User: The target is 6-carboxy-5,6,7,8-tetrahydropterin synthase.

Target sequence: MSTTKSGVYELVQTVRFESARRLPRTPPSHPCHNVYGLAFYLDIHVEGRLDPATGWVFDFAEIDRAMKPLRDRIDHHYLNDIEGLDNPTSEVLVTWIWDHLKPALPGLTQLILKENDVSRVIYRG

Starting nanobody sequence: QVQLVESGGGLVQPGGSLRLSCVASGFTFSDSFMNWFRQAPGKEREFVAGVNPESGSTYYADSVKGRFTVSRDDAKNTVYLQMNSLKPEDTGVYYCKRDDPLTGDDLWGQGTQVTVSS

In silico complex, binder last:
């Protein structure tokens, strides 16, 4: 009789938002010193074990529900006026998201914030 | 000459509406992020609304979202700000601003006064 390995699963949900920002600590001649709009893709990683009643770890919709209040604050908004985001680099933004999201998602293990296809910021708390 | 000319400001009662226009000349308007900023007396200029080139995506300060709408008409080199449900705290000089995504240079208009008072 083969034994199914007990394992820890990691669920990943991607959320998209678009925000305007400026990076005020760059030199005035830097393109990011001025206001620009961009799309962000955020991978939200949640870890856990299977729930024997359902056969899944976590309903992906719960990740979306946890993220919705944050998304409502940042999507189609100017980030620099949000408390804690006056210098909203990707590192600052992903940390801010973590700090607000972790209480609603205790299984949160990692965030990956992408501004394009070639670079990303990974934050694990 | 490169310039931005704002118009449409005025005196309005609380709850009223105004539509601001900003006409651009002397640059490639369709490639630029176009913004509205405002400045109340004794305060720093603050972001109000912006619109992306190409995509047309819009972005708003939290204080105006749901009340103000920014739009652009690339054929007319014009950006608009429709302001509804105006409040006394919206009083200030409204500036149109162009942000050049390639060079980081910016350009400001001279501003148009908006006064909201009962």
């Amino acid at each position: 009789m083969s034994t199914t390995k007990s394992g820890v699963y990691e669920l990943v949900q991607t959320v998209r938002f678009e925000s305007a920002r400026r990076l005020p600590r760059t030199p005035p001649s830097h393109p990011c010193h001025n206001v620009y709009g961009l799309a962000f893709y955020l991978d939200i990683h949640v870890e856990g074990r299977l729930d024997p009643a359902t056969g899944w770890v976590f309903d992906f919709a719960e990740i979306d529900r946890a993220m919705k209040p944050l998304r409502d604050r940042i999507d189609h908004h100017y980030l620099n006026d949000i408390e804690g985001l006056d210098n909203p680099t990707s590192e600052v933004l992903v940390t801010w998201i973590w700090d607000h999201l972790k209480p609603a998602l205790p299984g949160l293990t990692q965030l990956i914030l992408k501004e394009n296809d070639v670079s990303r910021v990974i934050y694990r708390g | 000459q490169v310039q931005l000319v704002e118009s449409g400001g005025g005196l309005v009662q609380p709850g009223g509406s105004l539509r601001l226009s900003c006409v651009a000349s002397g640059f490639t308007f369709s490639d630029s992020f176009m913004n509205w900023f405002r400045q109340a007396p004794g305060k720093e200029r603050e972001f109000v609304a912006g619109v992306n080139p190409e995509s047309g995506s819009t972005y708003y300060a939290d204080s105006v979202k749901g009340r103000f709408t920014v739009s652009r008409d690339d054929a007319k080199n014009t950006v608009y700000l429709q302001m509804n449900s105006l409040k006394p705290e919206d009083t200030g000089v409204y500036y149109c601003k162009r942000d050049d995504p390639l060079t980081g240079d910016d350009l400001w208009g001279q501003g148009t006064q908006v006064t909201v008072s009962s």

Expert: Every structure and binding effect discussed here is computed rather than measured.

User: Numbering each chain sequentially, take the binder's Tyr59 in CDR2, whose contacts are unknown because the starting design has no reliable placement. Would p.Tyr59Ile be a gain or a loss for binding?

Expert: A predicted loss. This design cannot be placed reliably either, so no contacts explain the difference. The starting sequence remains the current lead.

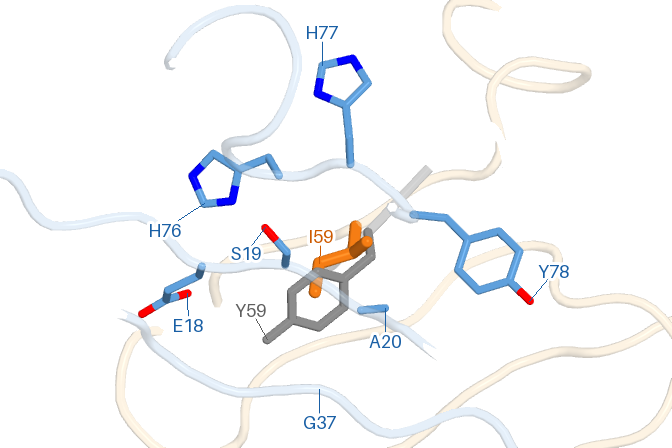
The p.Tyr59Ile site near target Glu18, Gly37 and His76, with the old side chain gray, the new one orange and target residues blue. Only one of the repeated predictions is pictured each time, with dashes for its possible hydrogen bonds; only those that persist from model to model count as bonds in the text.

User: Evaluate p.Tyr59Phe, at the same position, against the current lead.

Expert: It is predicted to outperform it by far, and becomes the current lead. The binder now settles into a defined position, with Phe59 against the target's Glu18, Ser19, Ala20, Gly37 and His76. Only a hydroxyl is removed, so this patch probably suits an aromatic ring but has no room or partner for a polar tip.

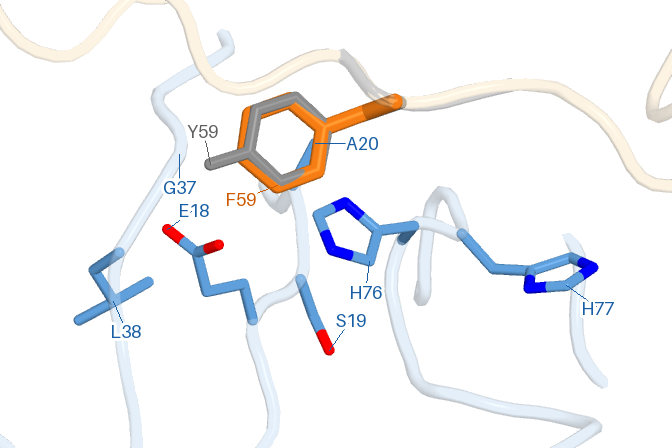
The p.Tyr59Phe site with target Glu18, Ser19, Ala20, Gly37 and His76.

User: Binder Leu102 in CDR3 has no consistent target contact. Predict the effect of p.Leu102Glu on complex formation.

Expert: It is predicted to be essentially unaffected, so the edit is not kept. Glu102 only grazes target Pro31, probably too peripheral for its charge to matter.

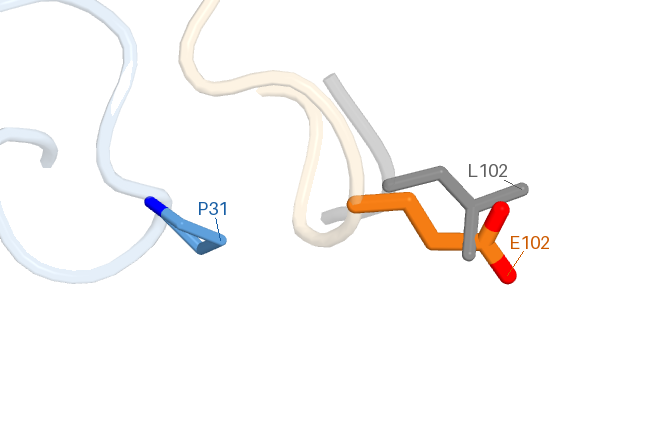
The p.Leu102Glu site with target Pro31.

User: Binder Phe59 covers the patch around target Ala20. How does binding shift, if at all, with p.Phe59His?

Expert: Predicted binding shifts sharply downward, and the binder loses its defined placement. Histidine's ring is smaller and more polar. With the tyrosine and isoleucine results, this suggests a need for a ring that is entirely nonpolar.

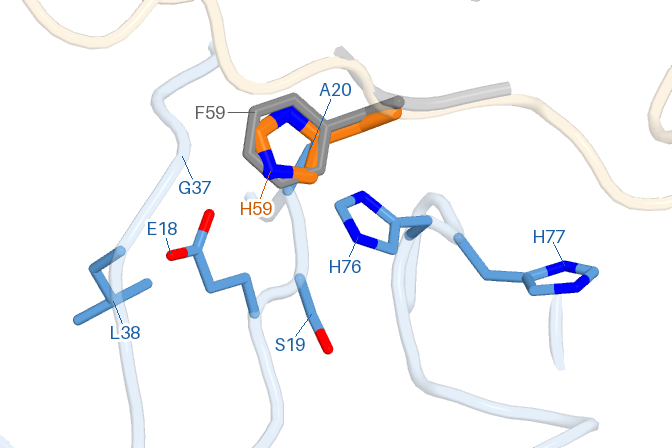
The p.Phe59His site with target Glu18, Ala20, Gly37 and His76.

User: Binder Asn52 in CDR2 rests on target Gly37 and hydrogen-bonds to its backbone. With p.Asn52Phe, would the binder hold on more firmly?

Expert: No, less firmly, by prediction. The binder sits differently, with Phe52 against target Ser19, Ala20, His76 and His77. The ring may be too bulky for the original arrangement.

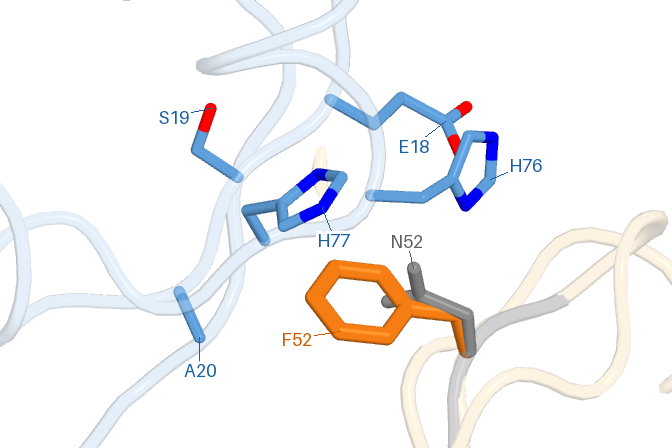
The p.Asn52Phe site with target Ser19, Ala20, His76 and His77, the old binder overlaid on the new pose.

User: Binder Pro101 in CDR3 just brushes target Pro31. Is p.Pro101Ile an improvement on the current lead?

Expert: No, a predicted step backward. Ile101 lies against target Pro31 and Tyr36, so the added contact does not explain the result. Proline's rigidity may help shape the loop.

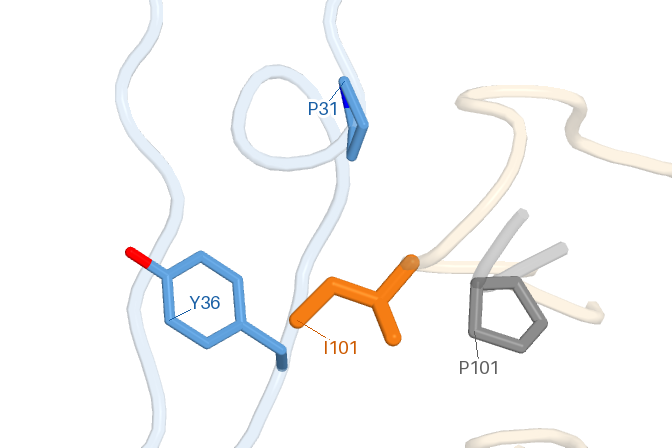
The p.Pro101Ile site with target Pro31 and Tyr36.

User: The backbone of binder Thr58 in CDR2 hydrogen-bonds to target His76. Is p.Thr58Ser a gain or a loss?

Expert: A predicted loss, although Ser58 keeps that bond. Threonine's branched side chain favors an extended backbone, so it may steady the stretch that carries Phe59.

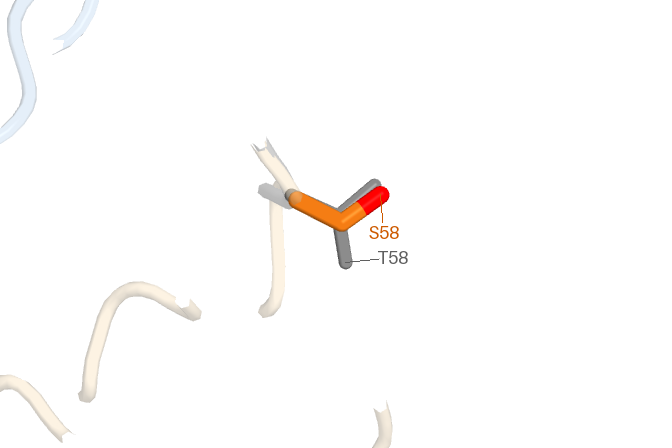
The p.Thr58Ser site, with no target residue close enough to draw.

User: Binder Phe33 in CDR1 lies against target Val35 and Tyr36. How does p.Phe33Lys compare with the current lead?

Expert: It is predicted to underperform badly, with no dependable placement left. A charged amine probably fits poorly against these largely hydrophobic residues.

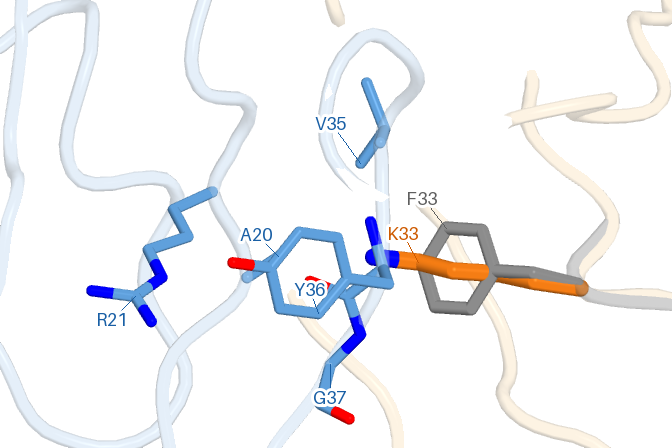
The p.Phe33Lys site with target Val35 and Tyr36, the variant overlaid on the earlier pose.

User: Back at binder Thr58, with its backbone bond to target His76, what does p.Thr58Met do to complex formation?

Expert: It is predicted to be strongly disfavored. Met58 loses the bond and hardly reaches His76, while binder Phe47 replaces Phe33 against target Val35. Like serine, methionine lacks threonine's branch, which again points to local backbone shape.

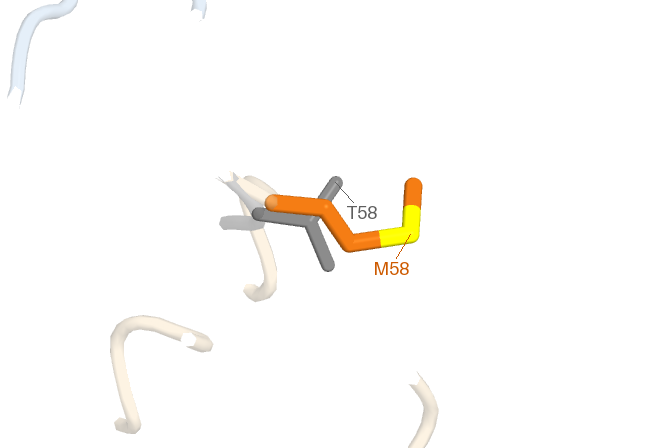
The p.Thr58Met site, with no target residue near enough to show.

User: Binder Phe33 still touches target Val35 and Tyr36 in the current lead. Which way does binding shift with p.Phe33Gly?

Expert: Downward, in the prediction. Gly33 makes no lasting contact, and binder Asp99 leaves target Asn34. Binder Phe47 picks up Val35, and binder Asp62 gains a backbone hydrogen bond with target Asp81, bringing two negative charges close. Removing the side chain probably leaves this surface poorly supported.

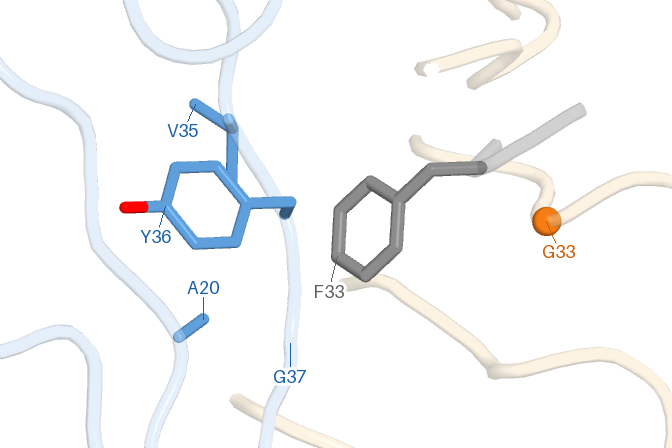
The p.Phe33Gly site with target Val35 and Tyr36.

User: Binder Asp106 in CDR3 lightly touches target Asn34. Would p.Asp106Gly give a firmer hold?

Expert: No, the predicted hold is about as firm as before, and the edit is not kept. Gly106 touches Asn34 just as lightly, suggesting that the carboxylate is dispensable.

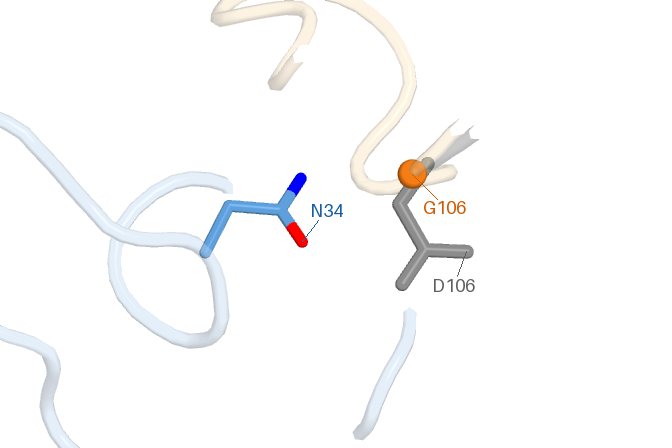
The p.Asp106Gly site with target Asn34.

User: Binder Asn52 bonds to the backbone of target Gly37. Does p.Asn52Leu improve on the current lead?

Expert: No, they are predicted to be roughly equal, so Asn52 stays. The binder repositions, placing Leu52 against target His76 and His77. That packing may offset the lost hydrogen bond, though the changed placement makes this uncertain.

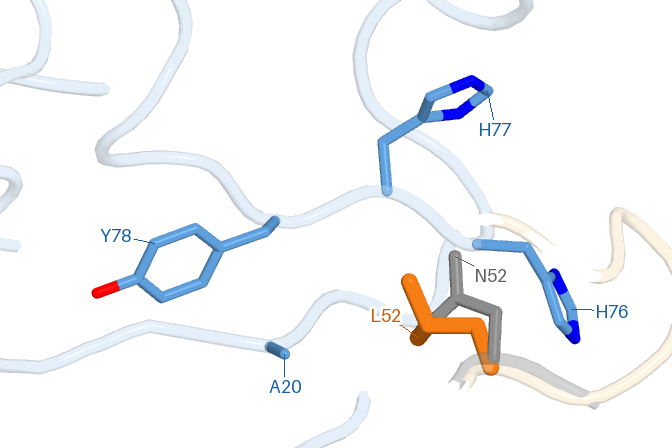
The p.Asn52Leu site with target His76 and His77, the old binder overlaid on the new pose.

User: Binder Asp99 in CDR3 sits against target Asn34. Would p.Asp99Leu be a gain or a loss?

Expert: A large predicted loss, leaving no trustworthy placement. Leucine is similar in size but nonpolar, so it may suit the amide of Asn34 poorly or unsettle CDR3.

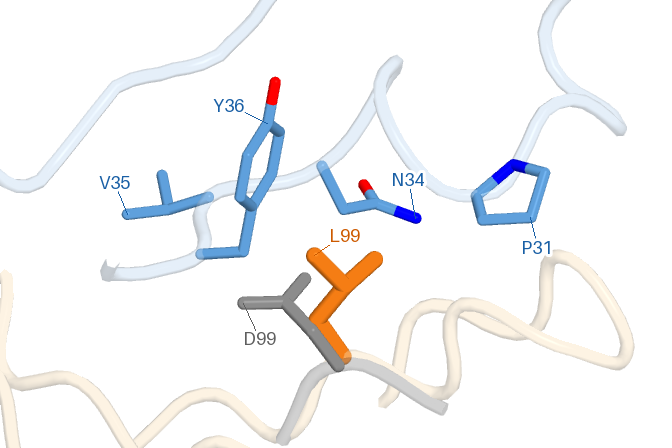
The p.Asp99Leu site with target Pro31, Asn34 and Val35, the variant overlaid on the earlier pose.

User: Evaluate p.Phe33Leu, which replaces the binder's ring against target Val35 and Tyr36.

Expert: It is predicted to fall far below the current lead. Leu33 keeps no stable contact, and binder Asn52 stops resting on target Gly37. As with glycine, binder Phe47 meets Val35 and binder Asp62 bonds with target Asp81 despite their like charges. Hydrophobicity alone seems insufficient, though the contacts do not explain why leucine fares worse than glycine.

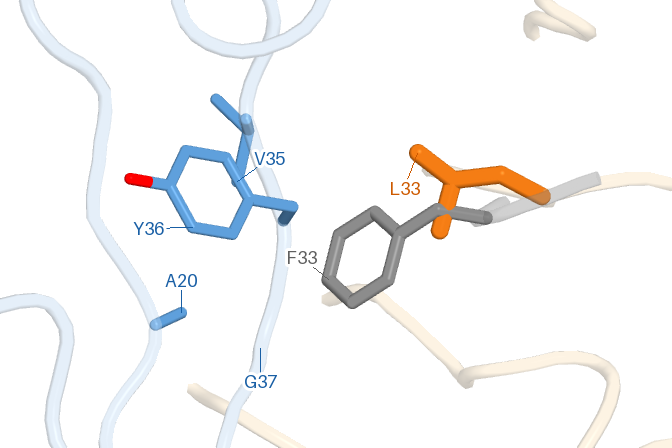
The p.Phe33Leu site with target Ala20, Val35 and Tyr36.

User: For that same Phe33, against target Val35 and Tyr36, predict the effect of p.Phe33Met on complex formation.

Expert: It is predicted to be favored, and this design becomes the current lead. Met33 keeps the Tyr36 contact, and binder Asn35 and Phe47 now meet Val35, although binder Asp62 loses a salt bridge with target Arg73. Methionine probably combines the reach that leucine and glycine lack with more flexibility than phenylalanine, and without lysine's charge.

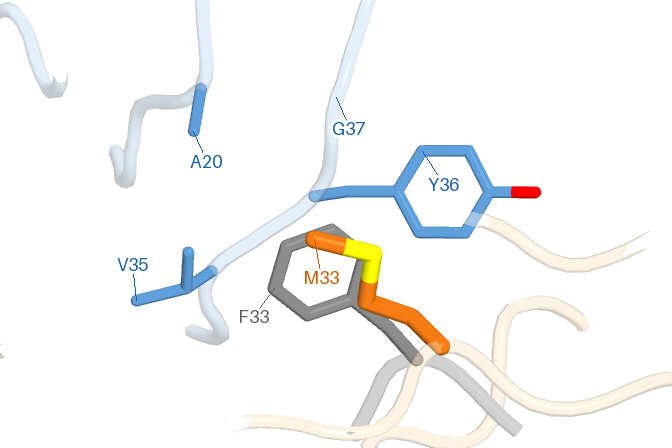
The p.Phe33Met site with target Val35 and Tyr36.

User: Binder Asp106 skims target Asn34. How does binding shift, if at all, with p.Asp106Ser?

Expert: Predicted binding shifts upward, making this the current lead. Ser106 still only skims Asn34, so the contacts offer no explanation. Glycine also removed the charge, without benefit, though before Met33 was present. A small, neutral polar group may suit this loop.

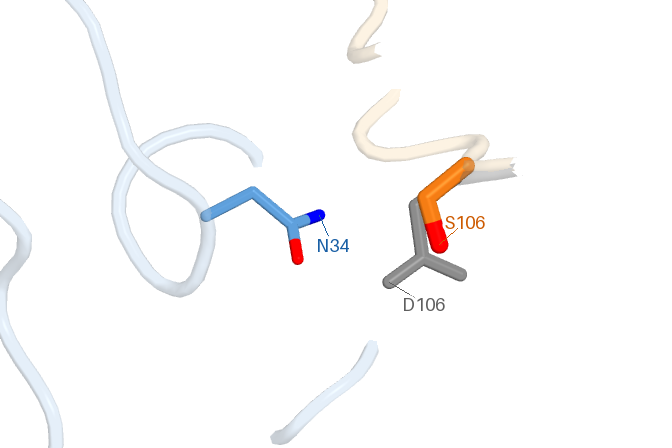
The p.Asp106Ser site with target Asn34.

User: Binder Asn52 still hydrogen-bonds to target Gly37. Would the binder hold more firmly with p.Asn52Ser?

Expert: No, about as firmly, by prediction, so the edit is not kept. Ser52 makes only faint contact with Gly37. As the leucine design also suggests, that hydrogen bond seems expendable.

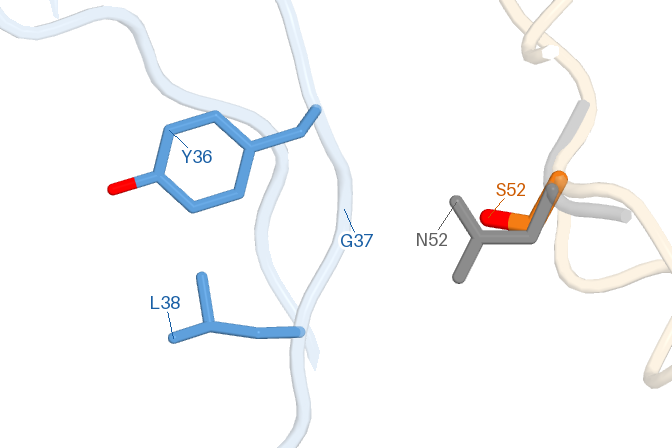
The p.Asn52Ser site with target Tyr36, Gly37 and Leu38.

User: Which design is best overall?

Expert: The one carrying p.Phe33Met/p.Tyr59Phe/p.Asp106Ser. It is predicted to bind far better than the start, with moderate confidence in its interface.

Final sequence: QVQLVESGGGLVQPGGSLRLSCVASGFTFSDSMMNWFRQAPGKEREFVAGVNPESGSTFYADSVKGRFTVSRDDAKNTVYLQMNSLKPEDTGVYYCKRDDPLTGDSLWGQGTQVTVSS

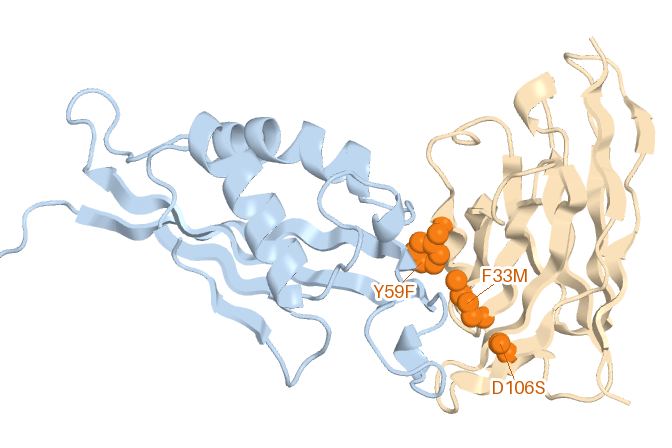
The whole final complex, with the target pale blue, the binder pale orange and side chains that differ from the start as orange spheres.

User: What does this target want from a binder?

Expert: The predictions favor a nonpolar aromatic ring at binder position 59, covering target Glu18 to Ala20, Gly37 and His76. Around it, binder Ser57 hydrogen-bonds to Glu18, Thr58 and Tyr60 use their backbones to engage His76 and Tyr78, and Asp62 and Lys65 meet His77.

At position 33 they favor a long, flexible, uncharged side chain. In the final model, Met33 touches both target Val35 and Tyr36, with binder Asn35 and Phe47 also on Val35. Target Asn34 has polar partners: binder Lys97, Asp99 and the backbone of Gly104.

They also favor keeping Thr58 and Pro101 and using serine at 106, while position 102 tolerates glutamate and 52 tolerates serine or leucine. The choices to avoid are a polar or nonaromatic residue at 59, lysine, leucine or glycine at 33, a bulky ring at 52, and leucine at 99.